Side-chain swaps in a nanobody against the tensin-2 phosphatase domain

The target was the tensin-type phosphatase domain of mouse tensin-2. The site combined a loop near the domain's N-terminus with neighbouring strands and helices, presenting hydrophobic side chains among charges of both signs.

Target sequence: DPLMERRWDLDLTYVTERILAAAFPARPDEQRHRGHLRELAHVLQSKHRDKYLLFNLSEKRHDLTRLNPKVQDFGWPELHAPPLDKLCSICKAMETWLSADPQHVVVLYCKGSKGKLGVIVSAYMHYSKISAGADQALATLTMRKFCEDKVATELQPSQRRYVSYFSGLLSGS

Starting nanobody (VHH): QLQLVESGGGLVQAGGSMRLSCAASRNINIIRMGWHRQAPGKQRELVAKIILGVPIYADSVKGRFTISRDNTKNTVYLQMNSLKVEDTAVYYCAASLDGTWDNYWGQGTQVTVSS

The two are predicted to dock like this:
């Protein structure tokens, strides 16, 4: 049954060389979910050892904390925008981690719609432009392409408006 | 559309070796690839897969099978060593475009291990 098999693997990809996006399908199959979390941890540790920080954008899970060296829980309700202070905290935490060590990598994890990934990547793209110099142009381009190619159709209109609002706040106008 | 073509199956004695190949019809910039197998009367099961260059193996084949990928040829390989009768199955190549949710499958190739 092709439908029974479409959820074999996590959707895991590099947004930039230092930002990964990991998504697990919305439907709850707890056994497969735990298996995919073990696979995710294995892949991340093989590629990046202990140099990654996992940003959980969904509900808190004990097995995420058990399997990964560093996890921060920043979940908010599905299909909604996060509170503004949470969005700022996430962007600041990403920048702090990435700035601490050139080998550090951020992993953005969500369960269900990739809309949450779009909100965070879009927000961080704007956040990093304000704090970055000219050598951030490639990272900005790759983040833009991820938003356009991988997540654009999964963003709700309210999420899209919220990111625009956040971008305006960052610019001070 | 993505097309997957398996080759390399056949008959082999227990303890022997065999190499399976699967060629993909498209550029595989973010294609995740792997192998599954289905023995008669059993459910299809994962054998091995590669995610971002990292191989993952089912416990039953770990240490005996090796998966590898040649991105320049859009081809994934499964080297099967120390074959056992219980490895007898139809082996299917699987690939995902941009993620884990949409799998494409080959038609399968039969591997038969005789005692």
């Amino acid at each position: 049954d092709p439908l029974m098999e479409r959820r074999w693997d996590l959707d895991l990809t590099y947004v930039t060389e230092r930002i990964l996006a990991a998504a697990f399908p919305a439907r709850p199959d707890e056994q497969r979910h735990r298996g995919h979390l073990r696979e995710l941890a294995h892949v991340l540790q093989s590629k990046h050892r202990d140099k990654y920080l996992l940003f959980n954008l969904s509900e808190k899970r004990h097995d995420l904390t058990r399997l990964n060296p560093k996890v921060q829980d920043f979940g908010w309700p599905e299909l909604h925008a996060p509170p503004l202070d949470k969005l700022c905290s996430i962007c600041k935490a990403m920048e702090t981690w990435l700035s601490a060590d050139p080998q550090h990598v951020v992993v953005l994890y969500c369960k269900g719609s990739k809309g949450k990934l779009g909100v965070i990547v879009s927000a961080y793209m704007h956040y990093s432009k304000i704090s970055a110099g000219a050598d951030q142009a490639l990272a900005t381009l790759t983040m833009r392409k991820f938003c356009e190619d991988k997540v654009a159709t999964e963003l709700q209109p309210s999420q899209r408006r919220y990111v625009s609002y956040f971008s305006g706040l960052l610019s001070g106008s | 559309q993505l097309q997957l073509v398996e080759s390399g199956g056949g008959l082999v004695q227990a303890g022997g070796s065999m190499r399976l190949s699967c060629a993909a019809s498209r550029n595989i910039n973010i294609i995740r690839m792997g192998w599954h197998r289905q023995a008669p009367g059993k459910q299809r099961e994962l054998v091995a897969k590669i995610i971002l260059g990292v191989p993952i193996y089912a416990d039953s084949v770990k240490g005996r099978f090796t998966i590898s990928r040649d991105n320049t040829k859009n081809t994934v390989y499964l080297q099967m060593n120390s074959l056992k009768v219980e490895d007898t199955a139809v082996y299917y190549c699987a690939a995902s475009l941009d993620g884990t949710w949409d799998n494409y499958w080959g038609q399968g190739t039969q591997v038969t291990v005789s005692s």

All structures and binding effects here came from a prediction model, and none was measured at the bench. Numbering runs sequentially along each chain rather than by an antibody scheme.

At the start, the binder's CDR2 lay against the target helix bearing E39, V43 and K47, its CDR3 reached target A23, F24, P25 and K150, and its framework H36 touched target W8. Each mutant was built on the best design so far, called the parent.

1. With L52A+T100S, computed binding went down. In CDR2, L52 had rested against target L12 and Y14; alanine kept the backbone hydrogen bond to target K47 but lost that hydrophobic contact. CDR3 position 100 only grazed the target with either residue. The shortened leucine seemed the likelier cause, although the swaps were not tested separately.

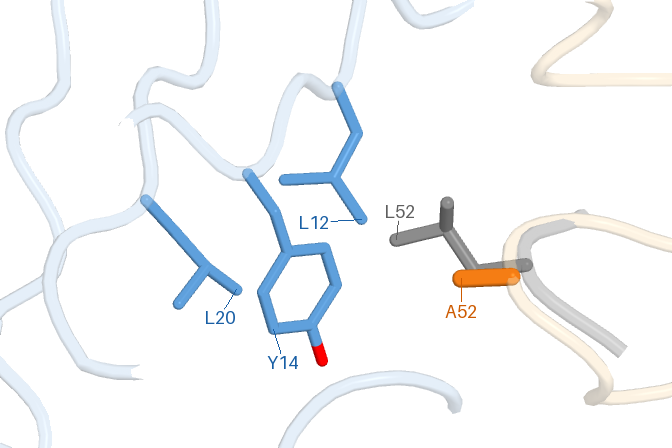
L52A near target L12, Y14 and L20, with the old side chain gray, the new one orange and target residues blue. Here and below, any dashes link polar atoms that lie close in one sampled model; a bond that most other predictions lack is treated as absent in the text.

2. W101Y raised computed binding and became the parent. The CDR3 tryptophan had contacted target R7, A23, F24, P25 and K114. Tyrosine kept all but K114, added D9, L10 and D11, and formed a backbone-to-backbone hydrogen bond with target W8. Binder R32 and S96 also settled against W8. The smaller ring probably let CDR3 sit closer to the target's N-terminal loop.

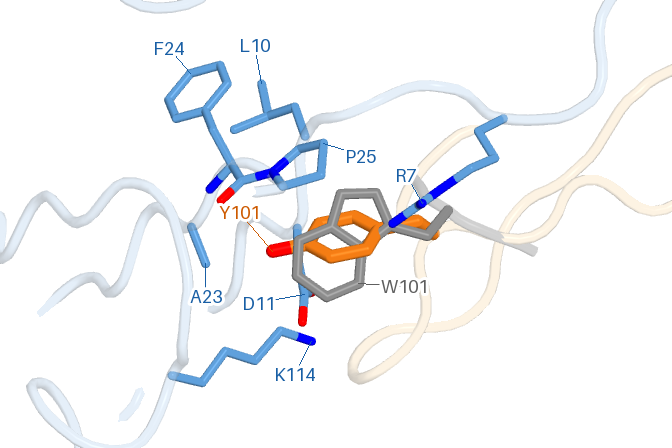
W101Y among target R7, L10, D11, A23, F24, P25 and K114.

3. G99E sent computed binding down. The backbone of this CDR3 glycine had hydrogen-bonded to target D11, whereas glutamate merely brushed target D149. The binder shifted, and its R32, S96 and Y101 lost their recent interactions with target W8. A larger, acidic residue was presumably hard to accommodate beside D11.

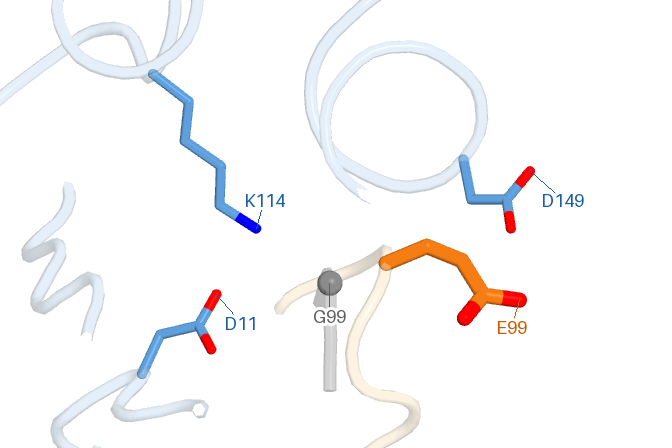
G99E with target D11, K114 and D149.

4. Computed binding fell with S96L. Serine in CDR3 had fitted against target W8, but leucine only skimmed target D9 and L10. The binder moved again, losing the backbone hydrogen bonds made by its G99 and Y101. This suggested too little room for leucine, however well it might otherwise suit a tryptophan.

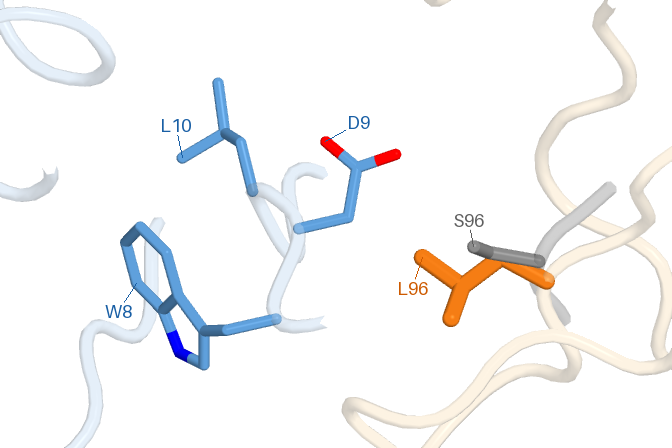
S96L beside target W8, D9 and L10.

5. K49W lowered computed binding. The CDR2 lysine had formed a salt bridge with target E39, and tryptophan found no stable partner. Binder V54 and S96 also lost contact with target K47 and W8, respectively. New framework contacts at the target's N-terminus apparently did not compensate.

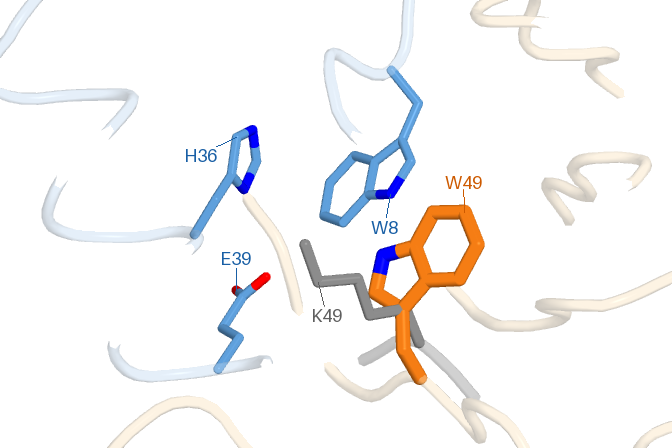
K49W with target W8, H36 and E39.

6. With D98T, computed binding went up, and the swap was carried forward. Aspartate in CDR3 had made a salt bridge with target K150. Threonine hydrogen-bonded to that lysine instead and also touched target T13. A neutral side chain may have suited a spot close to the acidic target D11 as well as to K150.

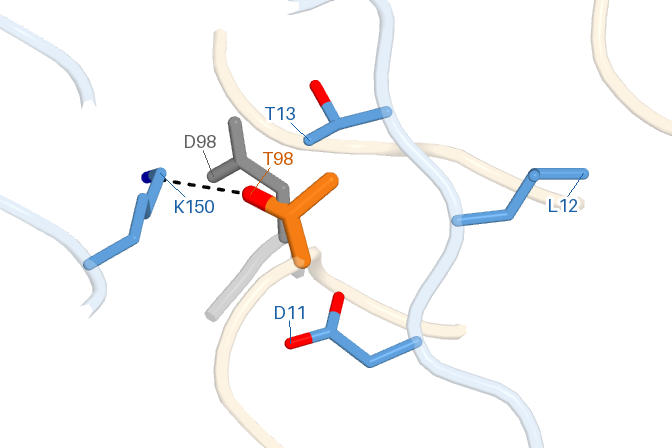
D98T near target D11, L12, T13 and K150.

7. N103D drove computed binding sharply down. The CDR3 asparagine had hydrogen-bonded to the backbone of target E5 and paired its own backbone with that of target R6. Aspartate formed a salt bridge with the target's R32 but sat near the like-charged target D9, while binder L52 lost its hold on target Y14 and K47. Repulsion and the lost hydrogen bonds plausibly both contributed.

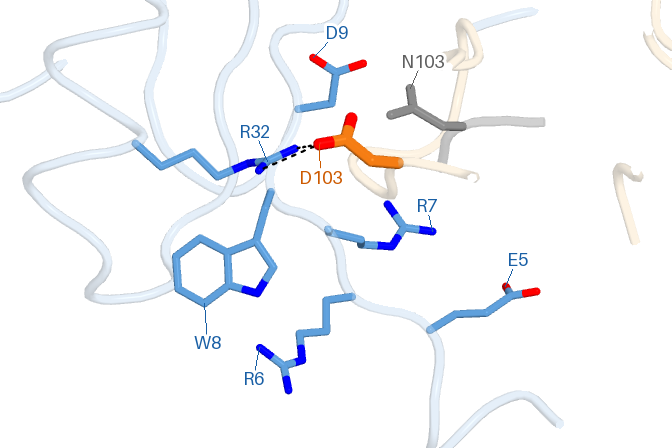
N103D with target residues E5 through D9 and target R32.

8. After R32P, computed binding dropped steeply. The binder's CDR1 arginine had leaned on target W8. The mutant could not be placed reliably on the target, so there were no new contacts to interpret. Proline restricts the backbone and lacks an amide hydrogen, and it may have distorted this end of CDR1.

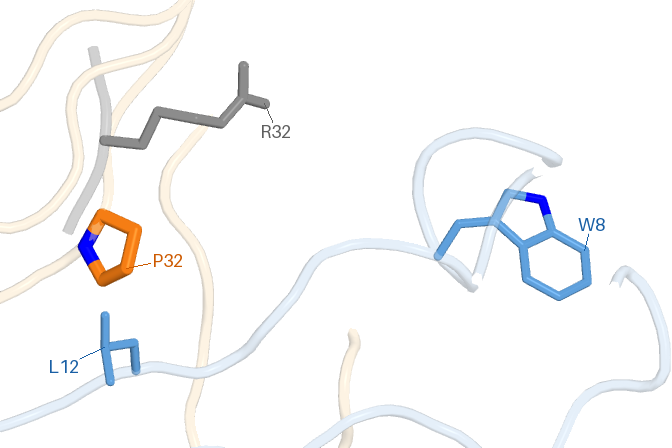
R32P with target W8 and L12.

9. N103S took computed binding down. Serine gave up asparagine's interactions with target R6, instead pairing backbones with target E5, touching W8 and hydrogen-bonding to D9. Meanwhile, binder R32 and S96 left W8, and binder I56 left target E39. Even a neutral, polar replacement seemed to seat the target loop less favorably, though at less cost than aspartate.

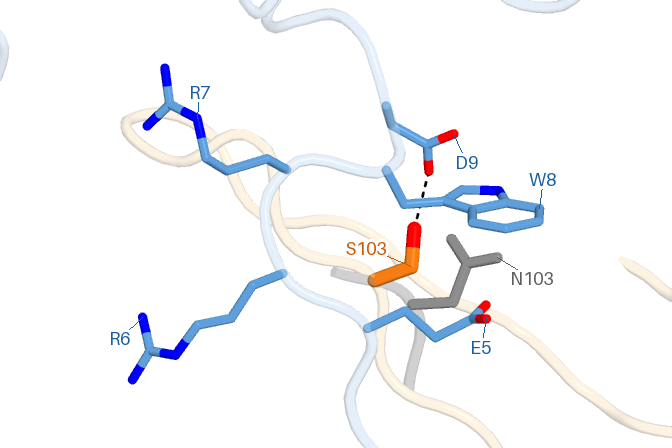
N103S alongside target E5, R6, R7, W8 and D9.

10. I31A left computed binding about level, so the parent stayed. Isoleucine in CDR1 had touched target W8 and L12, and alanine made no lasting contact. Binder R32 moved from W8 to target D9 and L10, forming a salt bridge with D9 that may have offset the loss.

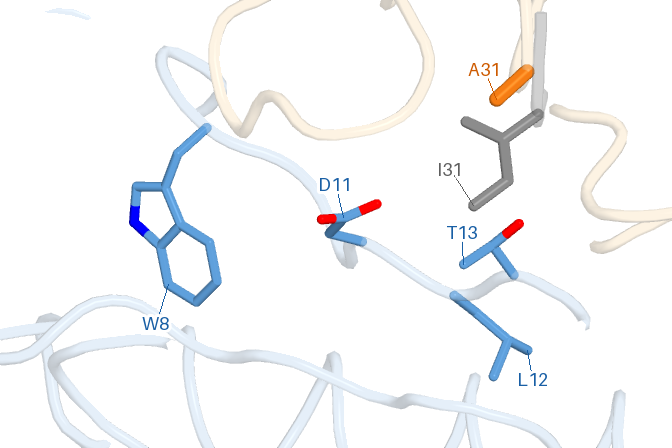
I31A near target W8, D11, L12 and T13.

11. Computed binding rose with I31L+R32Q, which became the parent. Leucine kept the contact with target L12 and exchanged target W8 for D11, while glutamine lay against W8 as arginine had. These modest changes did not clearly explain the gain, and neither CDR1 swap could be credited alone. One possibility was that glutamine was less easily drawn toward the target's aspartates, as arginine had been in several earlier mutants.

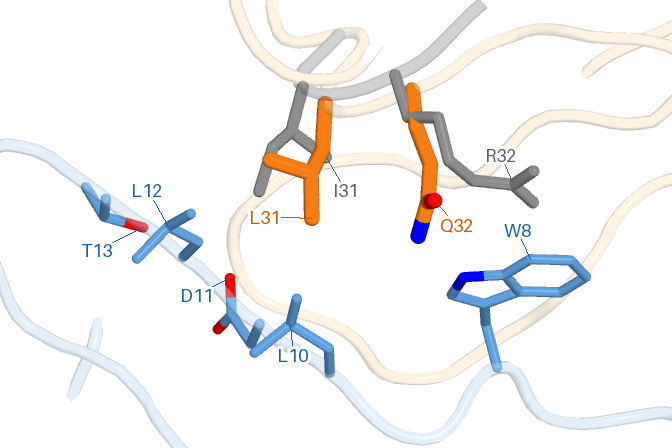
I31L+R32Q with target W8, L10, D11, L12 and T13.

12. Q32D+N103I brought computed binding far down. Binder position 32 left target W8 for a salt bridge with target R7, placing its negative charge near target D9. Isoleucine at 103 touched only R7 and lost asparagine's hydrogen bonds to the loop. Binder H36 and K49 also came off W8. Either swap, or both, could have been responsible.

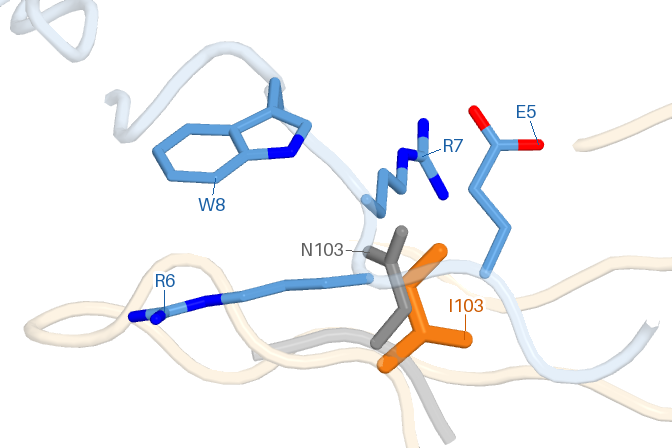
N103I beside target E5, R6, R7 and W8.

13. Q32F caused a large fall in computed binding. Phenylalanine still contacted target W8, as glutamine had, and binder L31 and I51 joined it. However, binder H36 lost W8, and binder Y101 lost its contact with target D11 and its hydrogen bond to the backbone of target F24. The bulky ring probably rearranged the packing around W8 at its neighbours' expense.

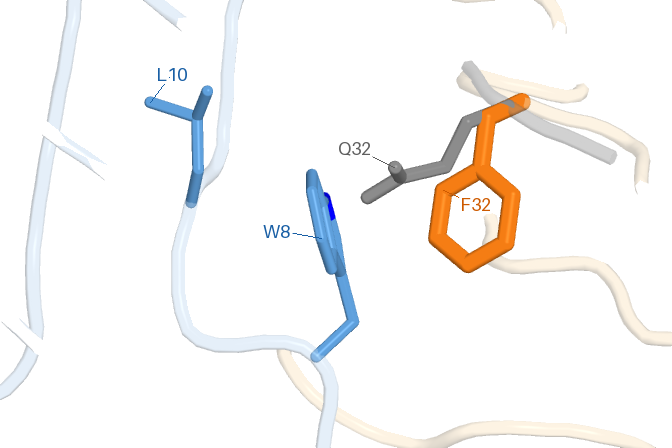
Q32F with target W8 and L10.

14. With the reversion T98D, computed binding went down. The hydrogen bond to target K150 became a salt bridge again, but binder G99 and Y101 lost their interactions with target K114. This agreed with the sixth mutant: threonine was preferred in both backgrounds, despite aspartate's charge pairing.

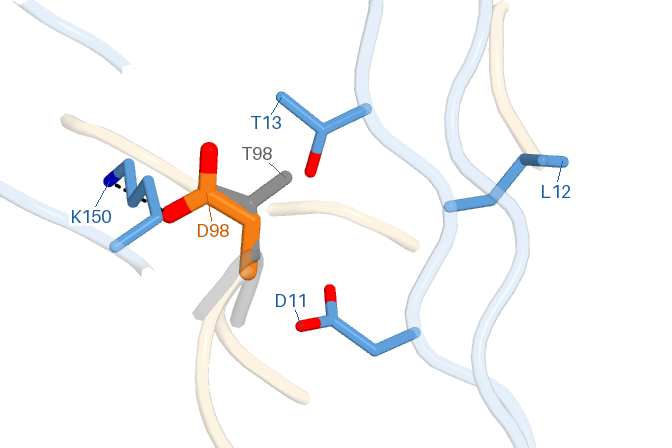
T98D near target D11, L12, T13 and K150.

The best design was mutant 11, carrying I31L+R32Q+D98T+W101Y. Its computed binding was far above that of the starting nanobody, and its interface was predicted with confidence.

Final sequence: QLQLVESGGGLVQAGGSMRLSCAASRNINILQMGWHRQAPGKQRELVAKIILGVPIYADSVKGRFTISRDNTKNTVYLQMNSLKVEDTAVYYCAASLTGTYDNYWGQGTQVTVSS

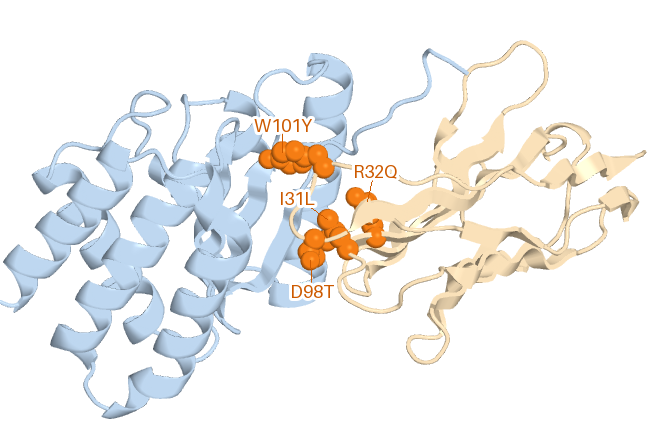
The final complex, with the target pale blue, the binder pale orange and side chains that differ from the start as orange spheres.

Overall, the predictions favored a binder that fitted closely around target W8 using Q32, H36, K49, a small S96 and N103, whose hydrogen bonds held the target loop's backbone. Elsewhere in CDR3 they favored tyrosine at 101 across target D9 to D11 and A23 to P25, glycine at 99, and neutral threonine at 98 facing target K150. In CDR2, the favored arrangement paired K49 with target E39, laid I51, V54 and I56 along the helix, and set L52 on target L12 and Y14. Binder position 31 was more tolerant, with leucine in the best design. The predictions argued against acidic residues at binder positions 98, 99 and 103, large hydrophobic replacements at 32, 49 and 96, and proline at 32.